# Substitutions in a nanobody against an OsmC/Ohr family protein

The target was an OsmC/Ohr family protein from Bacteria candidate phyla.

Target sequence: MTKKVEVEWKEDLRFFSKKGEYEIVMNSSKDEEVMKNNFSPMELLLVSLAGCTGMDVISILKKMRQDVKNFKVTVTGERADEHPKIYTRINIHYHFEGSGIEKDKVERAIELSYNKYCSVSAMLKKSSDMSYTYEIKSI

Starting nanobody, numbered sequentially rather than by an antibody scheme: QVQLVESGGGLVQPRGSLRLSCAASGFTISNAIASWYRQAPGKEREMVSTILDDGTIFNYSDSVKGRFTISRDNAKNTVYLHMNSLKPEDTAVYYCNAYGFGGEPWGQGTQVTVSS

A model of the two together, with the target as the first chain:
């Protein structure tokens, strides 16, 4: 099944992609105030990774009877100095909050996403040195 | 195409037993996380049991613990729910589900009715 997205130019380096009544806006600007409120295309790759693996991990933990109250995924990437400045290192950091969350269950859920189910991870691993870390806060 | 088909439901007397089957086609069930759910009339669908790809099992309701057992036969590409000591409150449509292959395929369900 072929998936199709369209990204349309608006002005300068502002582009958008619509799906139904929602849109994703992206930009690239030297103006830091502009970039505070806009994702760059490279940042959207990190957002996509965080979302994909986040969906895996929270779904698998629910099936493993882990009662996660709060969950956040932070992805950081370092880019090459040489053009085309690809990500060369990416870290995925998972933050869990809850009561009775078991370390071995968290590690298993992350491993399943990272090694088996997350397509975005599988794609980015081919061009970046990827790693993951996590922390569990008891509440 | 990816498909799950439930079977084995029917009418049973209290304290009876049934084995539900969930046959997978278009993918290998041993690579997925498989679950059984049930939905009684007018109620929300609830998790019954899950088997991970490594065979680890979870049961979600104290009322079914010790009575229902999930299992998997990799050679037949099929997941089972073995139901014993059935009670009228177990009456529901039972659905199987798989995670790990893009989206989360569901079967059409199989009706289990335990007479009162």
């Amino acid at each position: 099944m072929t998936k199709k997205v369209e990204v349309e130019w608006k002005e300068d380096l502002r582009f958008f992609s619509k799906k139904g009544e929602y849109e994703i806006v992206m930009n690239s600007s030297k103006d830091e105030e502009v970039m505070k409120n806009n994702f760059s295309p490279m940042e959207l790759l990190l957002v996509s990774l965080a979302g994909c693996t986040g969906m895996d991990v929270i779904s698998i933990l629910k099936k493993m009877r882990q009662d996660v109250k709060n969950f956040k995924v932070t992805v950081t990437g370092e880019r090459a100095d040489e053009h085309p400045k690809i990500y060369t290192r990416i870290n995925i950091h998972y933050h869990f909050e809850g009561s009775g969350i078991e370390k071995d269950k968290v590690e298993r859920a992350i491993e399943l996403s990272y090694n088996k189910y997350c397509s975005v991870s599988a794609m980015l691993k081919k061009s970046s040195d990827m790693s993951y870390t996590y922390e569990i806060k008891s509440i | 195409q990816v498909q799950l088909v439930e079977s084995g439901g029917g009418l049973v007397q209290p304290r009876g037993s049934l084995r539900l089957s969930c046959a997978a086609s278009g993918f290998t069930i041993s690579n997925a996380i498989a679950s059984w759910y049930r939905q009684a009339p007018g109620k929300e669908r609830e998790m019954v049991s899950t088997i991970l790809d490594d065979g680890t099992i979870f049961n979600y309701s104290d009322s079914v613990k010790g009575r229902f057992t999930i299992s998997r036969d990799n050679a037949k590409n099929t997941v089972y729910l073995h139901m014993n000591s059935l009670k009228p409150e177990d009456t529901a449509v039972y659905y199987c589900n798989a995670y790990g292959f893009g989206g989360e395929p569901w079967g059409q369900g199989t009706q289990v009715t335990v007479s009162s």

All structures and effects on binding were inferred from computational predictions, not measured.

1. N97Q was expected to make the nanobody a weaker binder than the starting design, which remained the incumbent. Asn97 in CDR3 had hydrogen-bonded to target Lys63, whereas the variant could not be placed reliably. Glutamine carries the same amide one methylene farther out, so this contact probably depended on reach.

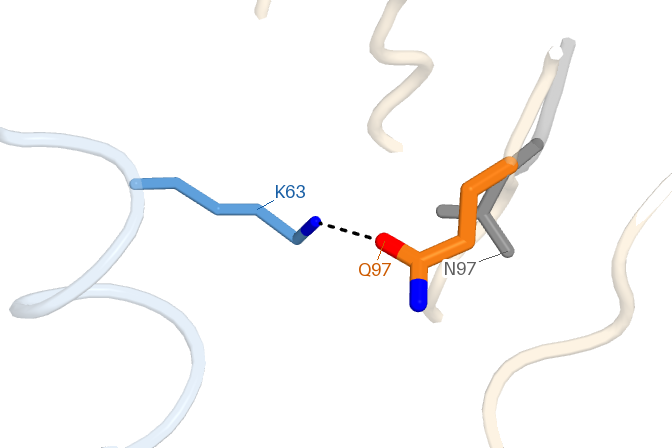
N97Q beside target Lys63, with the old side chain in gray, the new one in orange and the target in blue. The close-ups each come from a single predicted structure, whose polar contacts are dashed; the description keeps to bonds found in a majority of the models.

2. Y99F left predicted binding about the same and was not kept. The CDR3 ring lost its hydrogen bond to target Asp56 but still lay against Asp56, Ser59 and Ile60, and now met target Tyr117. The ring's packing seemed to matter more than its hydroxyl.

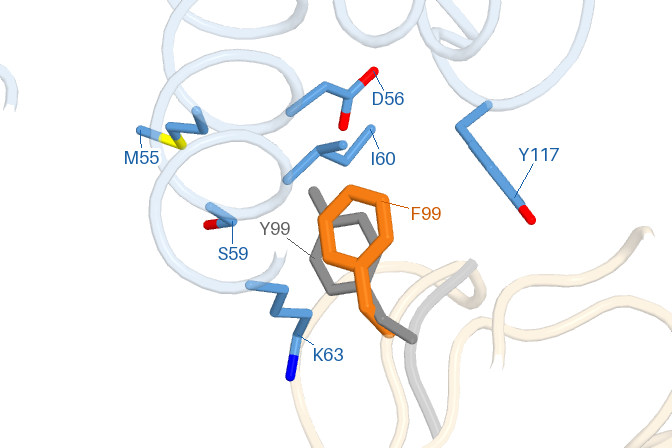
Y99F with target Asp56, Ser59, Ile60 and Tyr117.

3. With D53H+D54R, a much weaker binder was expected. In the incumbent's CDR2, Asp53 formed salt bridges with target Arg108 and Lys116, and Asp54 with Arg108. The variant had no dependable pose, plausibly because it removed both negative charges and brought a positive one to a basic patch.

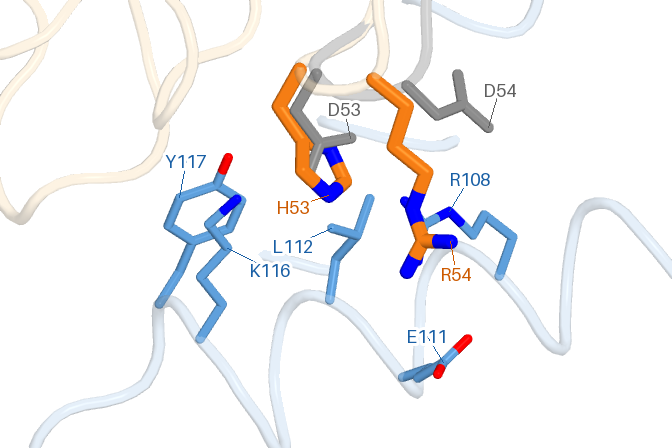
D53H+D54R overlaid on the incumbent's pose, near target Arg108 and Lys116.

4. I33S+G100D was expected to be a far weaker binder. Ile33 in CDR1 had nestled against target Ile60, Lys63 and Tyr117, while Gly100 in CDR3 only grazed Tyr117. No convincing complex emerged. Lost hydrophobic packing was a likely cause, although the new aspartate could also have contributed.

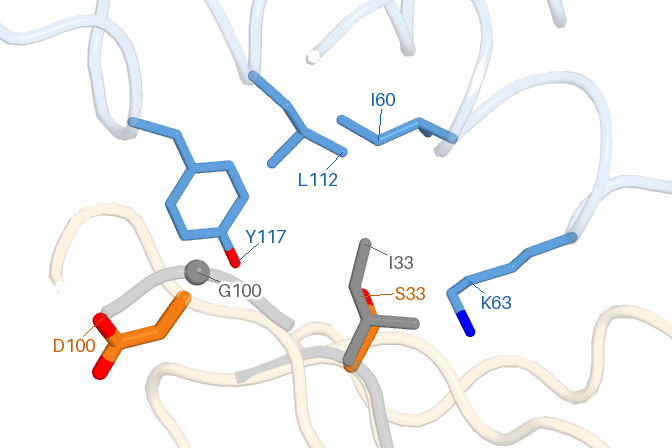
I33S+G100D overlaid on the incumbent's pose, near target Ile60, Lys63 and Tyr117.

5. The prediction for F58I+N97V was a weaker binder. Phe58 in CDR2 had rested against target Met64 and Lys105, and the variant's placement was uncertain. Valine cannot reproduce the hydrogen bond from Asn97 to target Lys63, but that loss could not be separated from removal of the ring.

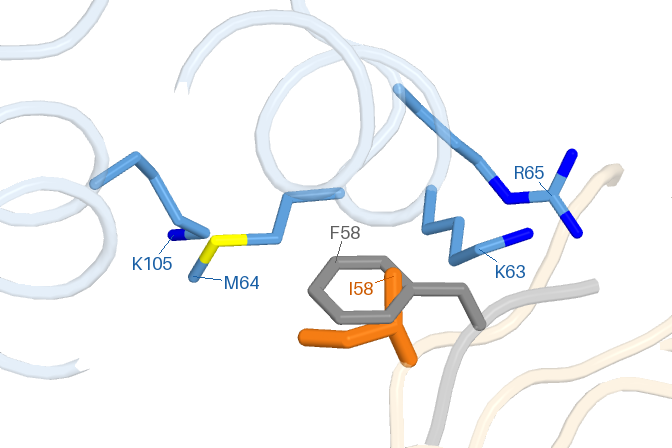
F58I with target Lys63, Met64, Arg65 and Lys105.

6. S35A+F58Y was expected to be neither a stronger nor a weaker binder, and the incumbent stayed. Tyr58 preserved the packing against target Met64 and Lys105, while Ala35 in CDR1 touched target Lys63 without serine's hydrogen bond. Binder Tyr37 and Asn59 also lost hydrogen bonds, perhaps offset by a new one from binder Thr50 to the Lys63 backbone.

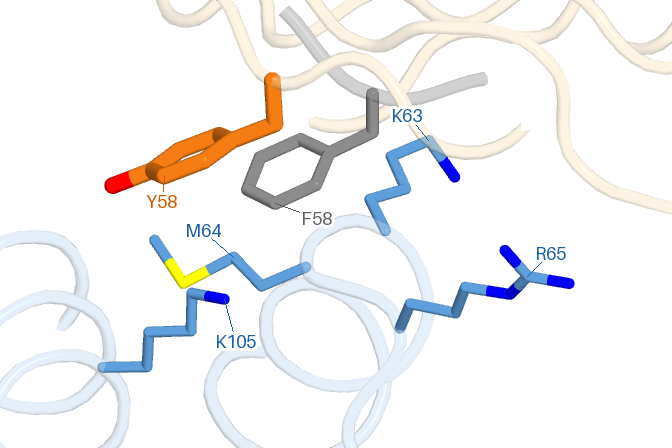
F58Y with target Lys63, Met64, Arg65 and Lys105.

7. A much weaker binder was predicted for D53M+D54Q. These neutral side chains could not replace the salt bridges to target Arg108 and Lys116, and no reliable pose was found. Unlike step 3, this pair added no positive charge, suggesting that losing the acids was damaging enough.

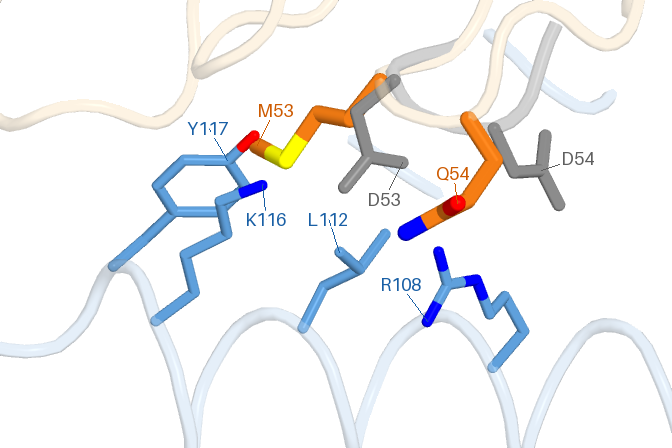
D53M+D54Q overlaid on the incumbent's pose, near target Arg108 and Lys116.

8. A32S+G103F made no appreciable difference to expected binding and was set aside. Ser32 in CDR1 brushed target Tyr117 as alanine had, and position 103 in CDR3 made no lasting contact with either side chain. Elsewhere, gains and losses apparently balanced: binder Asp53, for example, lost its salt bridge to target Arg108, while binder Met47 gained a backbone hydrogen bond to target Arg65.

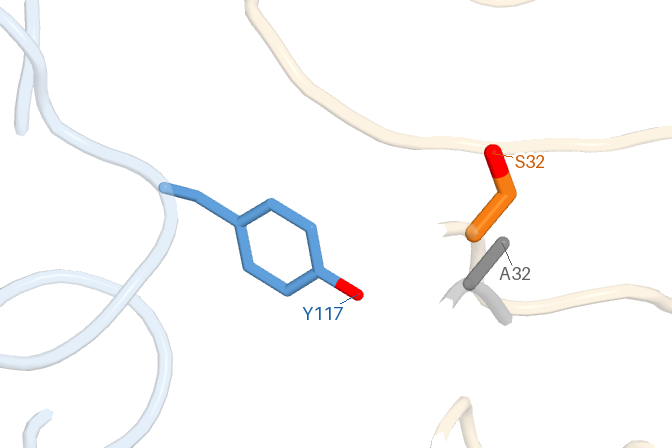
A32S beside target Tyr117.

9. N31Y+F101G was expected to be a stronger binder and became the incumbent. Asn31 in CDR1 had touched target Lys116 and made a backbone hydrogen bond to target Tyr117. Tyr31 kept both contacts, adding hydrogen bonding to Lys116 and packing against Tyr117. In CDR3, Phe101 had lacked a stable contact, and Gly101 only skimmed target Asp56 and Tyr117. The contacts pointed to the tyrosine's broader surface, though neither substitution was tested alone.

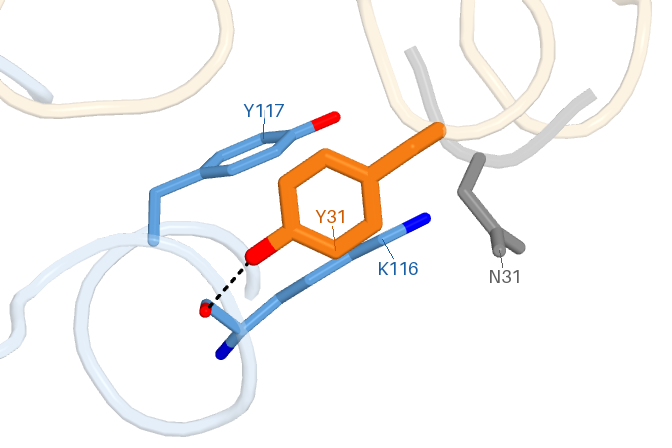
N31Y with target Lys116 and Tyr117.

10. For T50R+F58S, the expectation was a far weaker binder than the new incumbent. Thr50 in CDR2 had sat at the edge of target Lys63, and the variant found no settled pose. Arginine may have crowded and repelled that lysine, while serine lacked the ring that had covered target Met64 and Lys105.

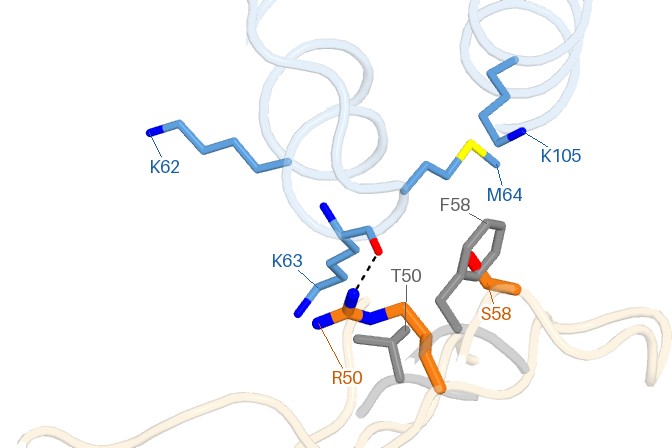
T50R+F58S with target Lys62, Lys63, Met64 and Lys105.

11. S35Q gave a design expected to be a weaker binder. Gln35 retained the hydrogen bond to target Lys63, packed against it and also bonded to its backbone. However, binder Tyr60 lost its own bond to that backbone, and binder Tyr31 and Met47 each gave up a contact. The longer side chain seemed to fit at the expense of the wider interface.

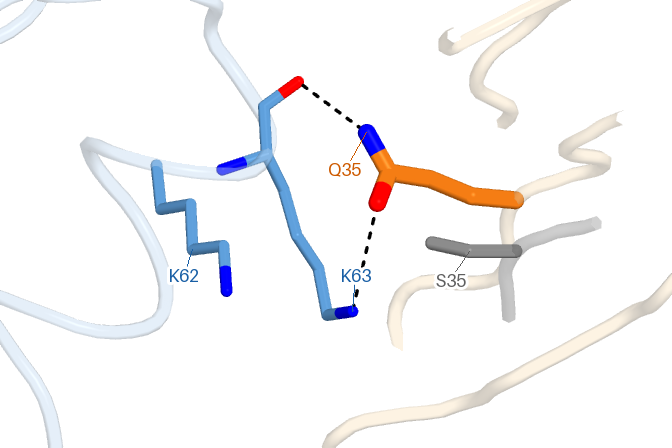
S35Q beside target Lys62 and Lys63.

12. A weaker binder was expected from I33L+G101T. Leu33 reached target Lys63 as well as the Ile60 and Tyr117 that isoleucine had touched, and Thr101 made no persistent contact. Binder Tyr31 lost its packing and a backbone hydrogen bond with target Lys116, so either substitution may have shifted CDR1.

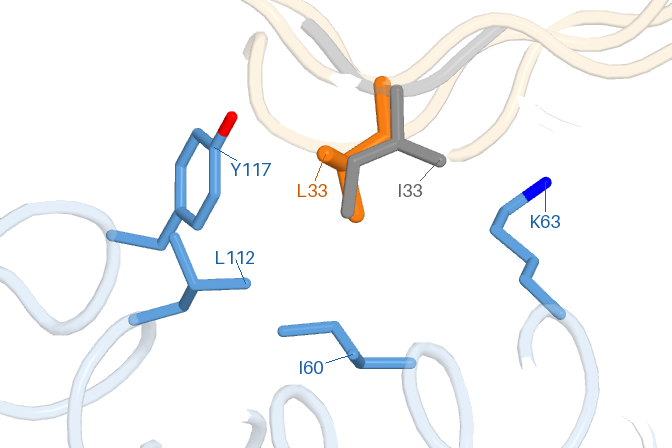
I33L with target Ile60, Lys63, Leu112 and Tyr117.

13. F58D+Y99V was predicted to yield a weaker binder. Asp58 traded packing against target Met64 and Lys105 for a salt bridge to that lysine. Val99 still touched target Ser59 and Lys63 but no longer reached Asp56 or Ile60, and binder Glu104 lost its salt bridge to Lys63. The new charge pair apparently could not make up for removing both rings.

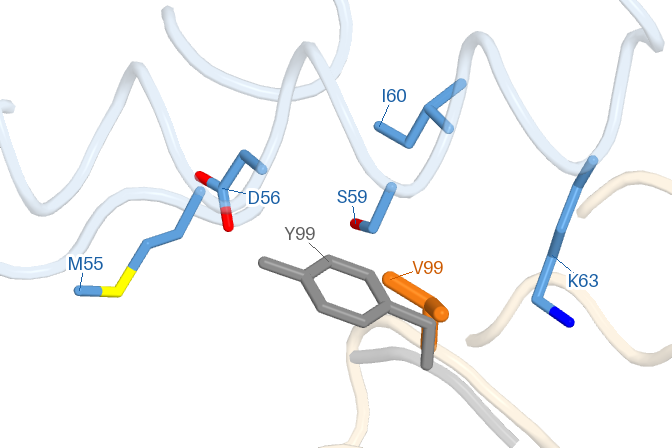
Y99V with target Asp56, Ser59, Ile60 and Lys63.

14. With F58Y+G100F, a stronger binder was expected, and both substitutions joined the incumbent. Tyr58 lay against target Met64 and Lys105 just as phenylalanine had, and Phe100, like glycine, only grazed target Tyr117. The contacts did not explain the gain.

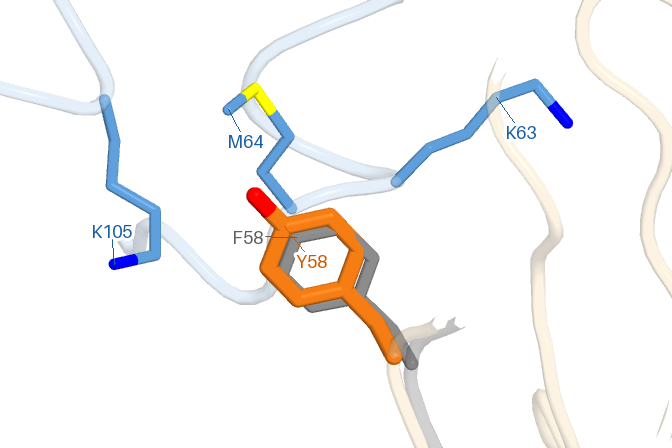
F58Y with target Lys63, Met64 and Lys105.

15. D53G+Y99D was expected to be a much weaker binder. Gly53 gave up the salt bridges to target Arg108 and Lys116. Asp99 bonded to target Ser59 and paired with Lys63, but lost the tyrosine's contacts with target Asp56 and Ile60. Binder Ser35, Asn97 and Glu104 all lost their bonds to Lys63, suggesting that the new acid displaced the lysine's existing partners.

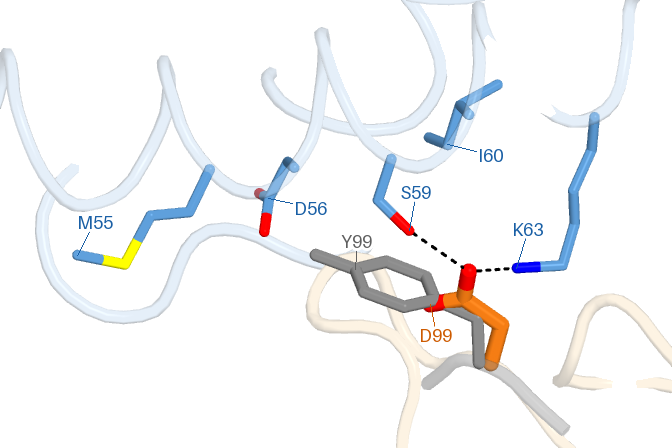
Y99D with target Asp56, Ser59, Ile60 and Lys63.

16. The prediction for I33S+D53L was a far weaker binder. Ser33 hydrogen-bonded to target Tyr117 in place of isoleucine's packing, and Leu53 exchanged its salt bridges for packing against target Leu112, Lys116 and Tyr117. Binder Tyr31 also lost its hold on Lys116. The new contacts seemed poor replacements for hydrophobic bulk at position 33 and charge at 53.

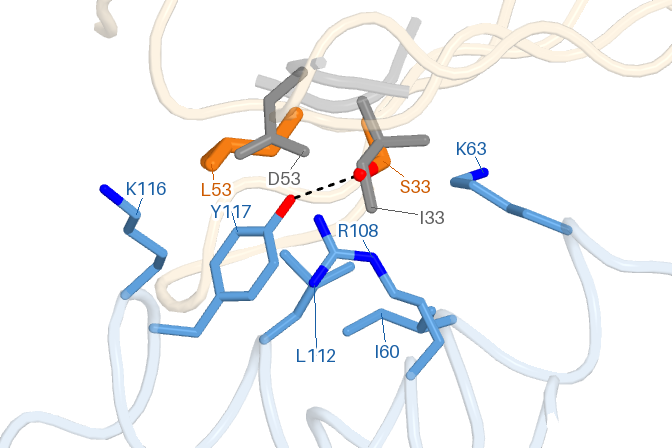
I33S+D53L with target Ile60, Arg108, Leu112, Lys116 and Tyr117.

17. A32L was expected to make a weaker binder. Leucine, like alanine, scarcely met target Tyr117. Binder Tyr99 gained packing there, but binder Tyr31 lost a backbone hydrogen bond to target Lys116, perhaps because the added bulk next door disturbed CDR1.

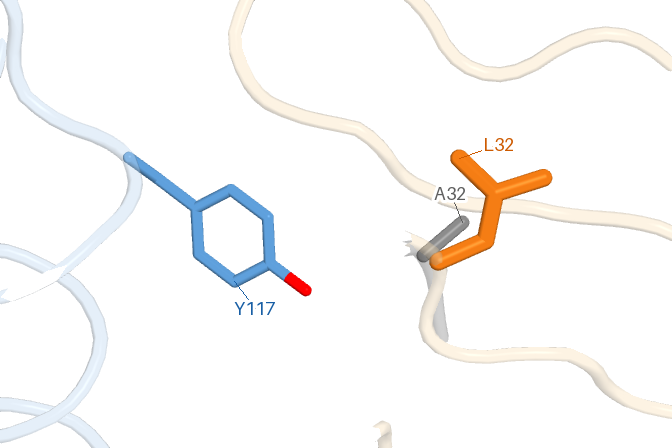
A32L beside target Tyr117.

18. I57S gave a design expected to be a stronger binder, which became the incumbent. Ile57 in CDR2 had made no consistent contact, and Ser57 only brushed target Arg108. Binder Tyr37 gained a hydrogen bond to target Lys63, and binder Met47 moved from target Lys62 to Arg65, adding a backbone hydrogen bond. Binder Asp53 and Tyr58 lost some packing. The benefit was probably indirect, with the small polar residue letting the nanobody settle differently.

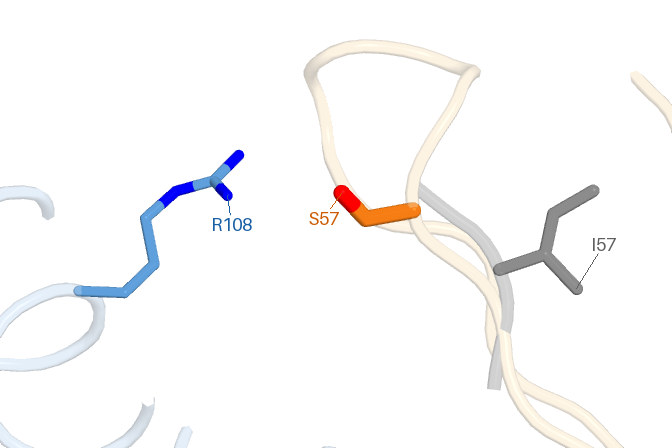
I57S beside target Arg108.

The best design overall carried N31Y+I57S+F58Y+G100F+F101G and was expected to be a much stronger binder than the starting nanobody.

Final sequence: QVQLVESGGGLVQPRGSLRLSCAASGFTISYAIASWYRQAPGKEREMVSTILDDGTSYNYSDSVKGRFTISRDNAKNTVYLHMNSLKPEDTAVYYCNAYFGGGEPWGQGTQVTVSS

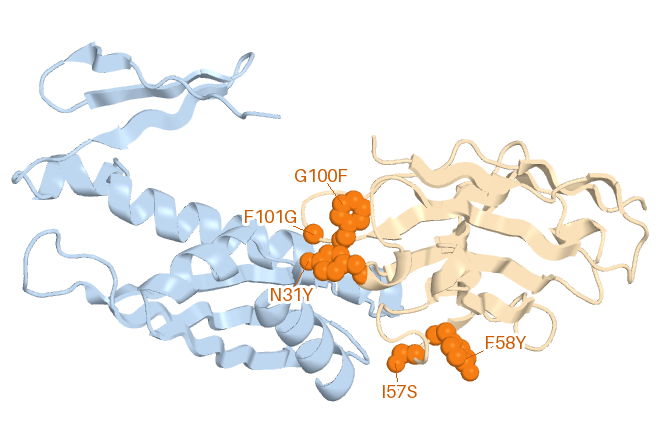
The whole final complex, with the target in pale blue, the binder in pale orange and the side chains that differ from the start as orange spheres.

The predictions favored acidic residues at binder positions 53 and 54, facing target Arg108 and Lys116. Every variant lacking Asp53 was expected to be a much weaker binder, although each carried a second substitution. Around target Lys63, they favored polar partners of suitable reach, ultimately binder Tyr37, Asn97 and Glu104. Binder Met47, Val48 and Asn59 held the nearby target loop residue Arg65, and binder Leu52 covered target Met64.

Against the target's helices, the predictions favored binder Ile33 on target Ile60, an aromatic ring at binder position 99 over target Asp56, Ser59 and Ile60, and binder Tyr31 along target Lys116 and Tyr117. They also favored serine at binder position 57 and, on evidence from paired substitutions only, an aromatic residue at 58, glycine at 101 and phenylalanine at 100, which finally packed against target Tyr117. They disfavored the longer side chains tried at binder positions 32, 35 and 97, as well as pairs that placed arginine near the target's basic residues, put serine at 33 or removed the ring at 58 or 99. A new local contact was often no help when established ones were lost.